Refining a minibinder against the toxin RelE

The binding site on the Ruminococcus toxin RelE poses a problem of mixed chemistry. Hydrophobic side chains lie among acidic ones on its helices, next to a strand whose backbone offers hydrogen bonds. A binder has to cover the oily surface while compensating any polar groups it takes out of water.

The target sequence is: MSYRILITETAVNDMDNIYEYIAYHLKEPEIAADLMDRLEISISSLDEMPFKFREYEVEPWRSKSMHIMPVGNYVVLYTPNEDRQVVTVNRVFYGGMDIPNQM

The starting minibinder, 91 residues long, is: DEVTEFEPFTEEEIEELIKELEELGEEMMKNGMSPEDAEKEVRKKIKAIMREHADEVVDEDERVYPISDTFLYFAALAKFGLILKKIKKKQ

The two are predicted to dock like this:
């Protein structure tokens, strides 16, 4: 049985900020749209094998079973819940960021 | 327990919504708003609609959205951005 995928408001805002930066600050709306398409495809794939990506080893996220999925230069932080059959996408960051300071 | 009870937007609802937002953005620009400001206002409206559609959905004390609604929002932004780029080229 596949997992249902939910996106937190925080993660939507993360992606919204990324979209705005690329589309309007960098003036590359096609690149921003392409990135959102890649994020959709990659996040959709979590419905079948959500545990294949490694756990984030820094507390408090390790205790919550937070996983990291790379998508190009970005990382998606998500939490699978096997009992509920739900994957929750918690954050989306540029991969060069200091993730503990951004959480 | 029914944590999330969504009915995704239908394809017809999506097309109608996009058309209405395109017309709203065009009217804002006719009334003197810059294309960039019109996009920002349309973006706020789409986000409010998405938020209301997913009303009462809470997971661990945070509002959550289905993946389909989330990426519909970004698809609508991309389509509106193409319309703005086309208008700018005509000038």

All structures here are modeled, so every effect on binding is a prediction and none is a measurement. Each candidate makes several replacements in the working design, the best binder so far, and takes its place only by ranking higher. Replacements always refer to binder residues, and those made together share responsibility for the outcome.

The first candidate is E39I+R63P. In the binder's second helix, E39 rests against target Y24 and hydrogen bonds to it, while loop residue R63 pairs its backbone with that of target E9. The candidate ranks higher and becomes the working design. I39 still touches Y24, without the hydrogen bond, and P63 keeps the backbone pairing while adding close contact with E9. Binder E60 takes over from D59 in bonding to target T88. Proline restricts backbone motion, so it may hold the loop in a useful shape.

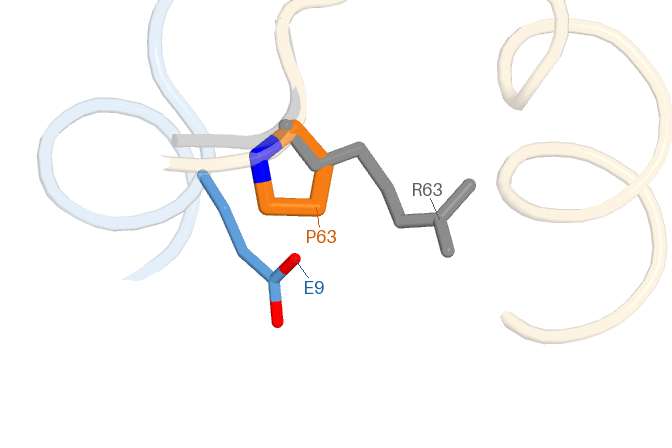
R63P beside target E9, with the old side chain in gray, the new one in orange and the target in blue. Throughout, dashed lines are the polar contacts of just the one model drawn; the text follows the consensus of the predictions, so the two can differ.

Next comes E62Q+A78V. Binder loop residue E62 touches target T8 and hydrogen bonds to the side chain and backbone of T10; A78, in the binder's third helix, has a backbone hydrogen bond with target Y19. Predicted affinity falls. Q62 keeps its partners and adds a bond to the target E9 backbone, and V78 meets target Y19 and A33. However, binder F74 loses Y19 and binder E60 loses its bond to T88, which may offset those additions.

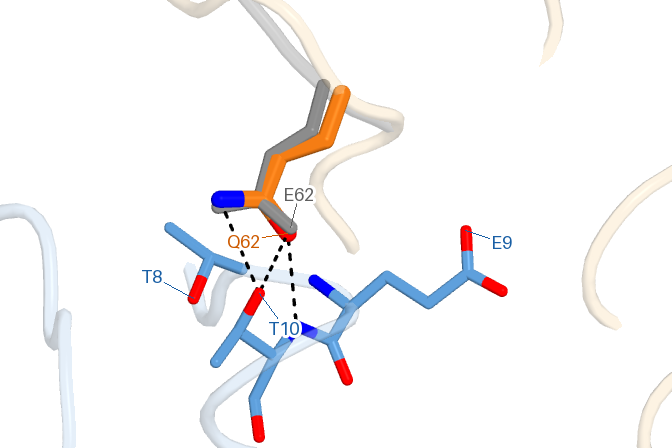
E62Q with target T8, E9 and T10.

T70V+F74P changes the third helix, where T70 touches target I7 and F74 lies across target M15, D16, Y19 and M36. This candidate ranks far lower. V70 adds contact with target V12, but P74 reaches only M36. Proline probably does double damage here, removing a broad ring and interrupting the helix's backbone hydrogen bonds. A residue accepted in a loop need not suit a helix.

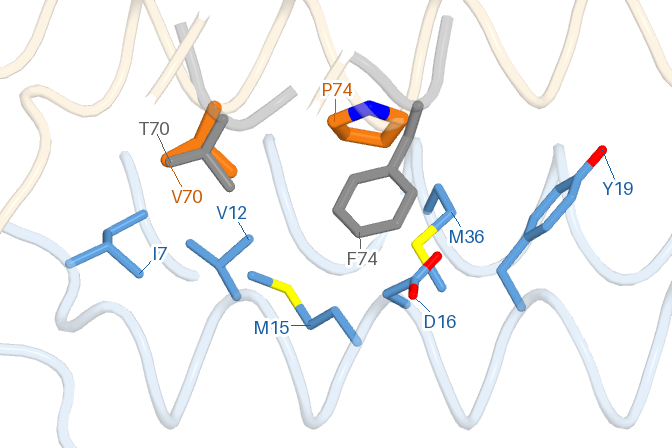
F74P and T70V with target I7, V12, M15, D16, Y19 and M36.

In E5L+D59E+G81V, the original E5 only grazes target R4, loop residue D59 forms a salt bridge with target R84, and G81 in the third helix has no lasting contact. Predicted affinity rises, and all three replacements are carried forward. E59 preserves the bridge, L5 has no steady partner in this model, and V81 reaches target Y19 and P29. Filling the space beside a glycine with a hydrophobic group is a plausible source of the gain, though it is not tested alone.

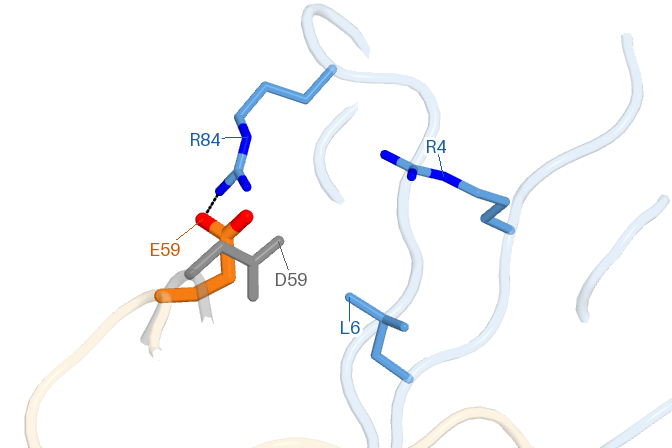
D59E with target R84, R4 and L6.

E36Y+F71L alters two helices. Binder E36 leans on target Y24, and binder F71 sits among target M15, M36, L39, E40 and I43. The pair ranks lower than the working design. Y36 hydrogen bonds to target E20, while L71 retains only E40. Leucine is hydrophobic too, but it seems too small to fill the space that the ring occupies.

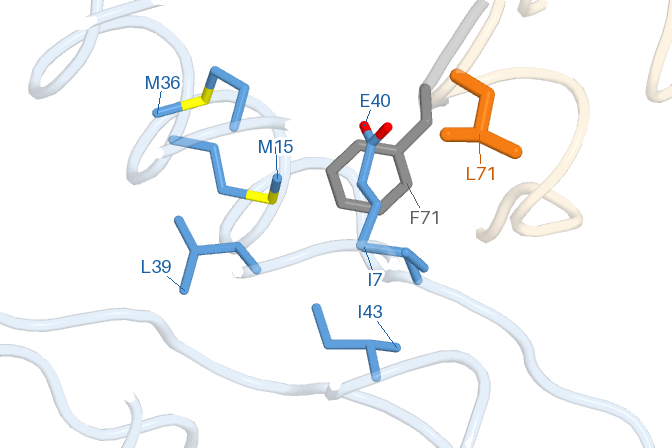
F71L with target I7, M15, M36, L39, E40 and I43.

The next candidate is R43E+L77N. From the second helix, binder R43 forms salt bridges with target D16 and E20; from the third, L77 rests on target Y19. Predicted affinity falls steeply. E43 hydrogen bonds to target Y24 but puts a negative charge near E20, and N77 merely brushes Y19 and Y24. Repulsion in place of attraction, together with poorer cover for a tyrosine ring, probably accounts for the drop.

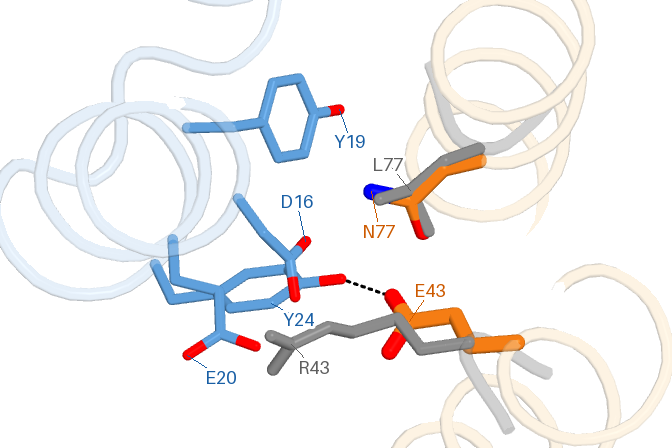
R43E and L77N with target D16, Y19, E20 and Y24.

E59M+E62I+F74L replaces the acid that pairs with target R84, the acid that bonds to target T10, and the ring spanning target M15, D16, Y19 and M36. The result ranks far lower. M59 hardly reaches R84, I62 keeps target T8 but has no side-chain hydrogen bonds to offer, and L74 loses Y19 and M36. Polar pairing and hydrophobic coverage both suffer, and either could explain much of the loss.

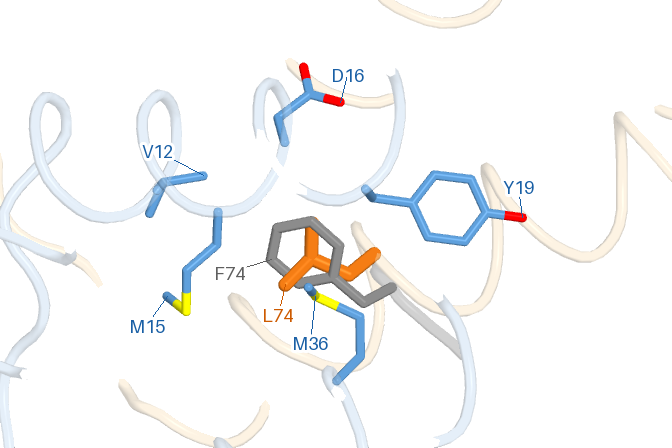
F74L with target V12, M15, D16, Y19 and M36.

K47M+Y73F concerns two partners of target D16. Binder K47, in the second helix, forms a salt bridge with it and also bonds to target N13, while binder Y73 touches D16 and hydrogen bonds to it. Predicted affinity falls. M47 only skims target V12, and F73 stays against D16 without a hydroxyl to donate. The likely cost is an acid that remains partly covered but has lost polar partners.

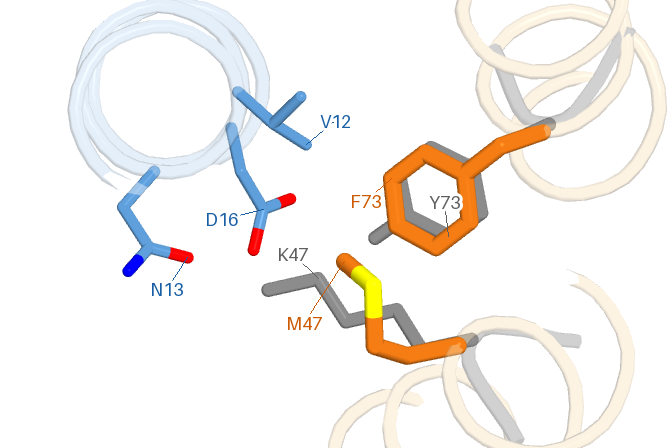
K47M and Y73F with target V12, N13 and D16.

R43H+A78Y changes the arginine bridging target D16 and E20, and the alanine that now lies against target Y19. This candidate ranks higher and becomes the working design. H43 hydrogen bonds to target D16 and Y24 and nestles against E20 and Y24. Y78 extends over target P29, E30 and A33, with a backbone bond to Y19. Elsewhere, binder M50 meets target V12 and binder E60 regains its bond to T88. The arginine's salt bridges appear dispensable when hydrogen bonds and wider packing take their place.

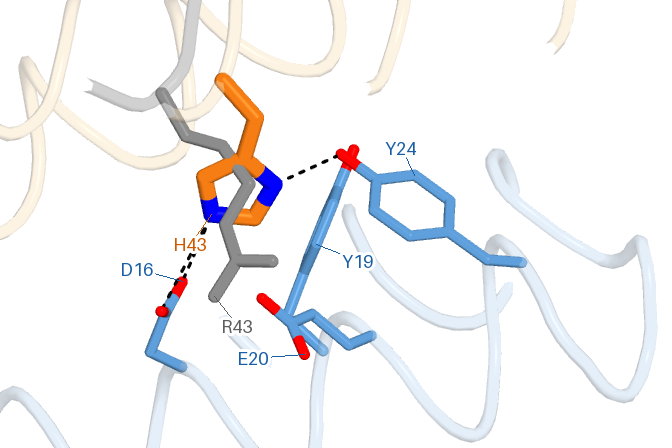
R43H with target D16, Y19, E20 and Y24.

K47Y+R51L+Y73H follows. Binder K47 engages target N13 and D16, R51 in the same helix forms a salt bridge with target E9, and binder Y73 bonds to D16. The combination ranks lower. Y47 keeps the N13 bond and touches target V12, and H73 still bonds to D16, but L51 has no stable partner. Removing positive charges that face target acids probably costs more than the new packing returns.

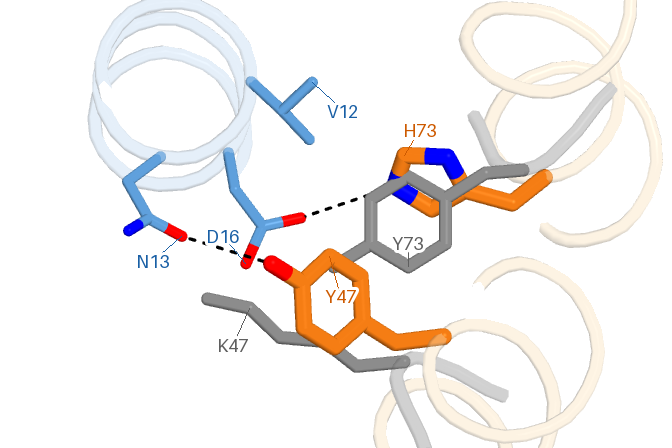
K47Y and Y73H with target V12, N13 and D16.

E62Q+L82K pairs a change at the glutamate on target T8 and T10 with one at a third-helix leucine that has no regular target contact. Predicted affinity falls sharply. Q62 again keeps its contacts and adds the target E9 backbone, while K82 stays off the interface. Binder L5, E59 and E60 lose contacts with target R4, R84 and T88, respectively. Contacts at the replaced positions do not explain so large a fall; an effect on the binder's own fold is possible.

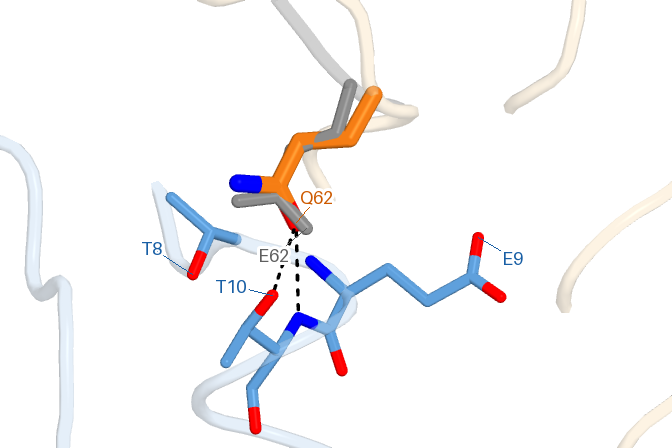
E62Q beside target T8, E9 and T10.

In E2R+R51K+L77N, binder E2 starts without a target partner, R51 both lies against target E9 and pairs with its charge, and L77 covers target Y19. The candidate ranks lower. R2 finds no partner either, K51 keeps the salt bridge without the packing, and N77 still touches Y19. Binder M50, E59 and E60 also lose contacts. Keeping the same partners may not suffice when the fit loosens or a hydrophobic group turns polar.

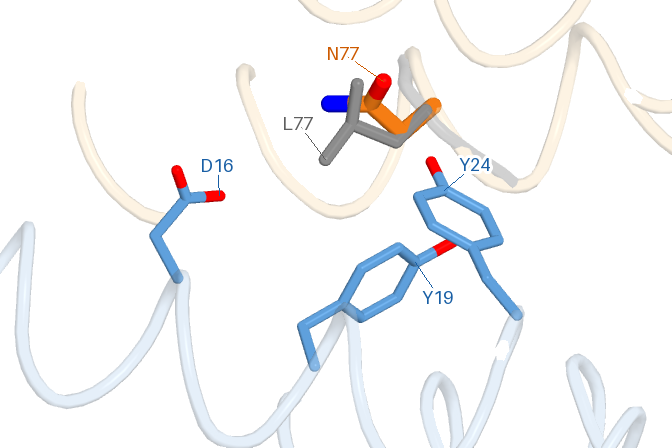
L77N with target D16, Y19 and Y24.

L5Y+Y65H+I67V acts along the target strand. In the working design, binder L5 now touches target R4 and L6. Y65, on the binder's strand, pairs with the target I7 backbone and lies over E9 and V12, and binder I67 fits against target I5, I43 and S44. Predicted affinity falls a long way. Y5 loses steady contact, H65 keeps the strand pairing and V12 while hydrogen bonding to E9, and V67 touches target I5 and I7. Valine may be too short to reach I43 and S44, although any of the replacements could contribute.

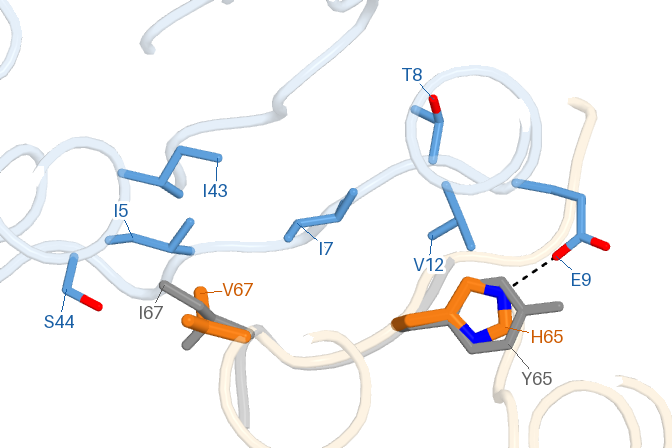
Y65H and I67V with target I5, I7, E9, V12, I43 and S44.

I39R+L82K puts positive charges in place of the isoleucine on target Y24 and the leucine outside the interface. It ranks far lower. R39 keeps Y24 and gains a salt bridge with target E20, but binder H43 loses its bond to D16 and its packing against E20. K82 again finds no target partner. The new bridge may come at its neighbor's expense, and L82K is also suspect, having now appeared in two large falls.

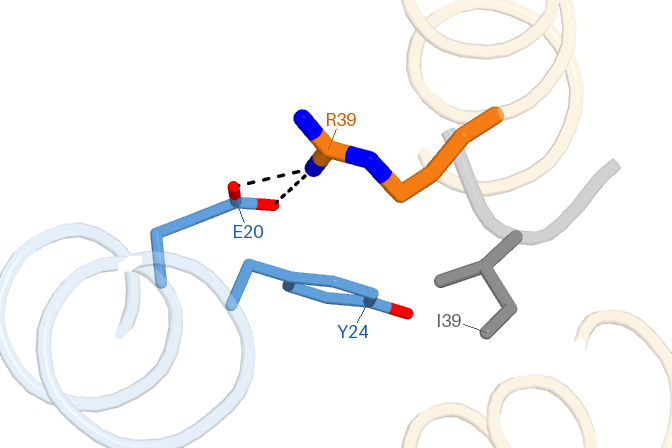
I39R with target E20 and Y24.

The candidate L5E+E60D+F71L changes the leucine on target R4 and L6, the loop glutamate bonded to target T88, and the ring amid target M15, M36, L39, E40 and I43. There is a large fall in predicted affinity. Neither E5 nor the shorter D60 holds a target contact, and L71 once more keeps only E40. The repeated loss strengthens the inference that this pocket prefers phenylalanine.

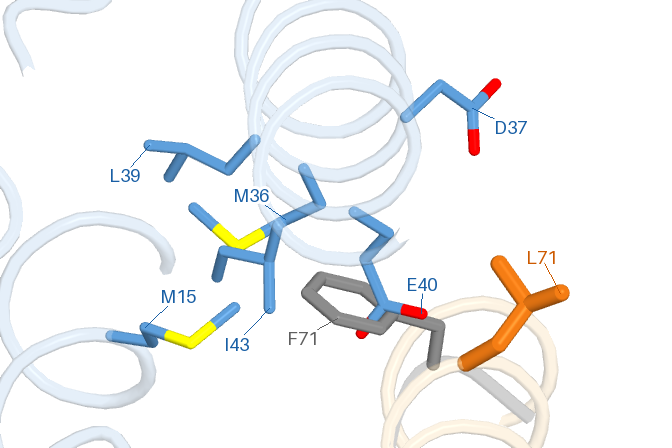
F71L with target M15, M36, D37, L39, E40 and I43.

I39R+I67L replaces two isoleucines, one on target Y24 and the other against target I5, I43 and S44. The pair ranks lower. R39 again bridges to target E20, and binder H43 is again disturbed, this time losing Y24. L67 keeps I43 and S44 but misses I5. Leucine and isoleucine are the same size, so the branching of the side chain may matter at position 67.

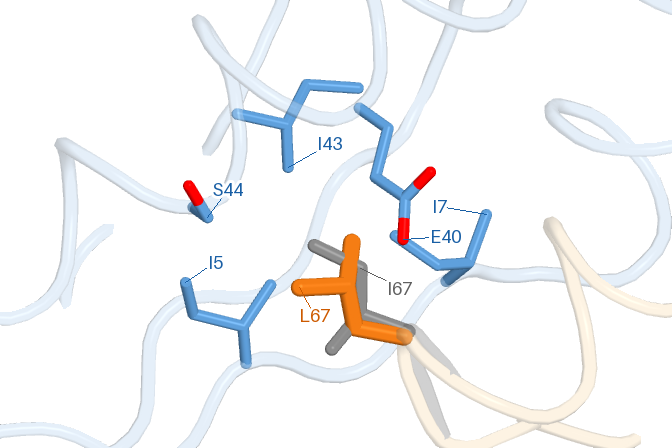
I67L with target I5, I7, E40, I43 and S44.

L5M+E62D makes chemically conservative changes to the leucine on target R4 and L6 and the glutamate on target T8 and T10. Predicted affinity falls greatly. M5 only grazes R4. D62 keeps its contacts and bonds to the target E9 backbone, but its charge now sits near the E9 side chain. The shorter acid may incur a repulsion that glutamate avoids, on top of the packing lost at position 5.

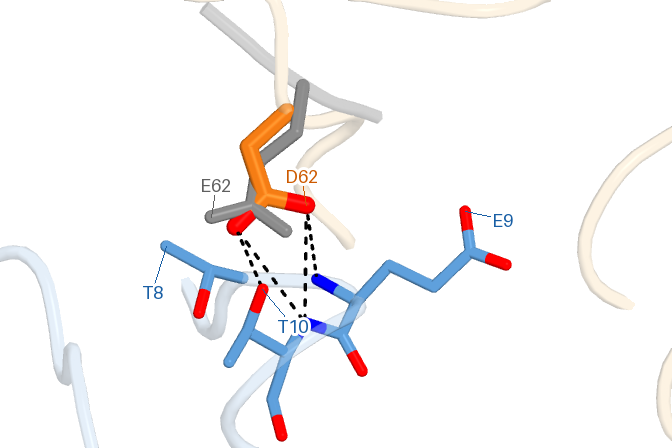
E62D with target T8, E9 and T10.

D1V+I39F+Y65F involves the binder's first residue, which has no target partner, the isoleucine on target Y24, and the strand tyrosine beside target I7, E9 and V12. This candidate ranks far lower. V1 stays unengaged and F65 preserves the tyrosine's contacts, but F39 fails to hold Y24. Binder L5, H43 and E59 lose packing as well. A poor fit of the ring at position 39 is the most visible explanation, though it is not isolated.

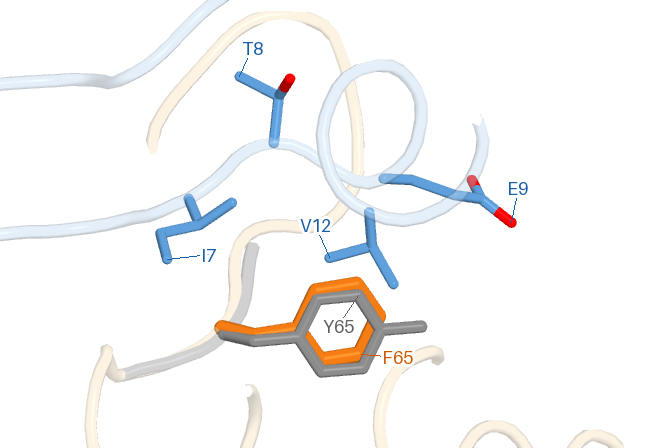
Y65F with target I7, T8, E9 and V12.

The best design overall is the working design established by R43H+A78Y. It carries E5L+E39I+R43H+D59E+R63P+A78Y+G81V and ranks far higher than the starting binder.

Its sequence is: DEVTLFEPFTEEEIEELIKELEELGEEMMKNGMSPEDAIKEVHKKIKAIMREHADEVVEEDEPVYPISDTFLYFAALYKFVLILKKIKKKQ

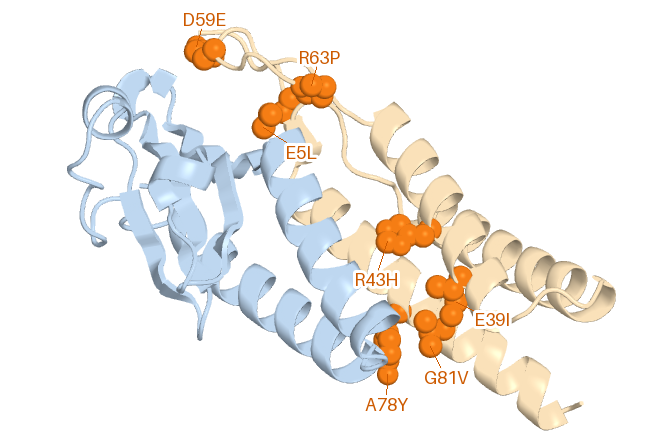
The whole final complex, with the target in pale blue, the binder in pale orange and side chains that differ from the start as orange spheres.

For this target, the predictions favor a closely fitted hydrophobic face on the binder's third helix. Phenylalanines at 71 and 74 cover the region around target M15 and M36, and isoleucine at 67 spans target I5 and I43. Binder L77, Y78 and V81 extend the cover across target Y19, P29 and A33. At the margins, aliphatic side chains suit binder position 39, with isoleucine on target Y24, and position 5, with leucine on target R4 and L6.

Around that face, the models favor polar partners of the right reach. Binder K47 and R51 supply positive charge to target D16 and E9, while binder H43 and Y73 hydrogen bond to D16. Glutamates at 59, 60 and 62 meet target R84, T88 and T10, and binder P63 and Y65 hold the backbone pairing with target E9 and I7.

The predictions argue against shrinking the central rings, putting proline in the third helix, stripping polar partners from target acids, or placing an acid close to target E9 or E20. They also disfavor candidates with arginine or phenylalanine at 39, or lysine at 82. These preferences are inferred from grouped replacements, and they suggest judging any new contact together with what its neighbors lose.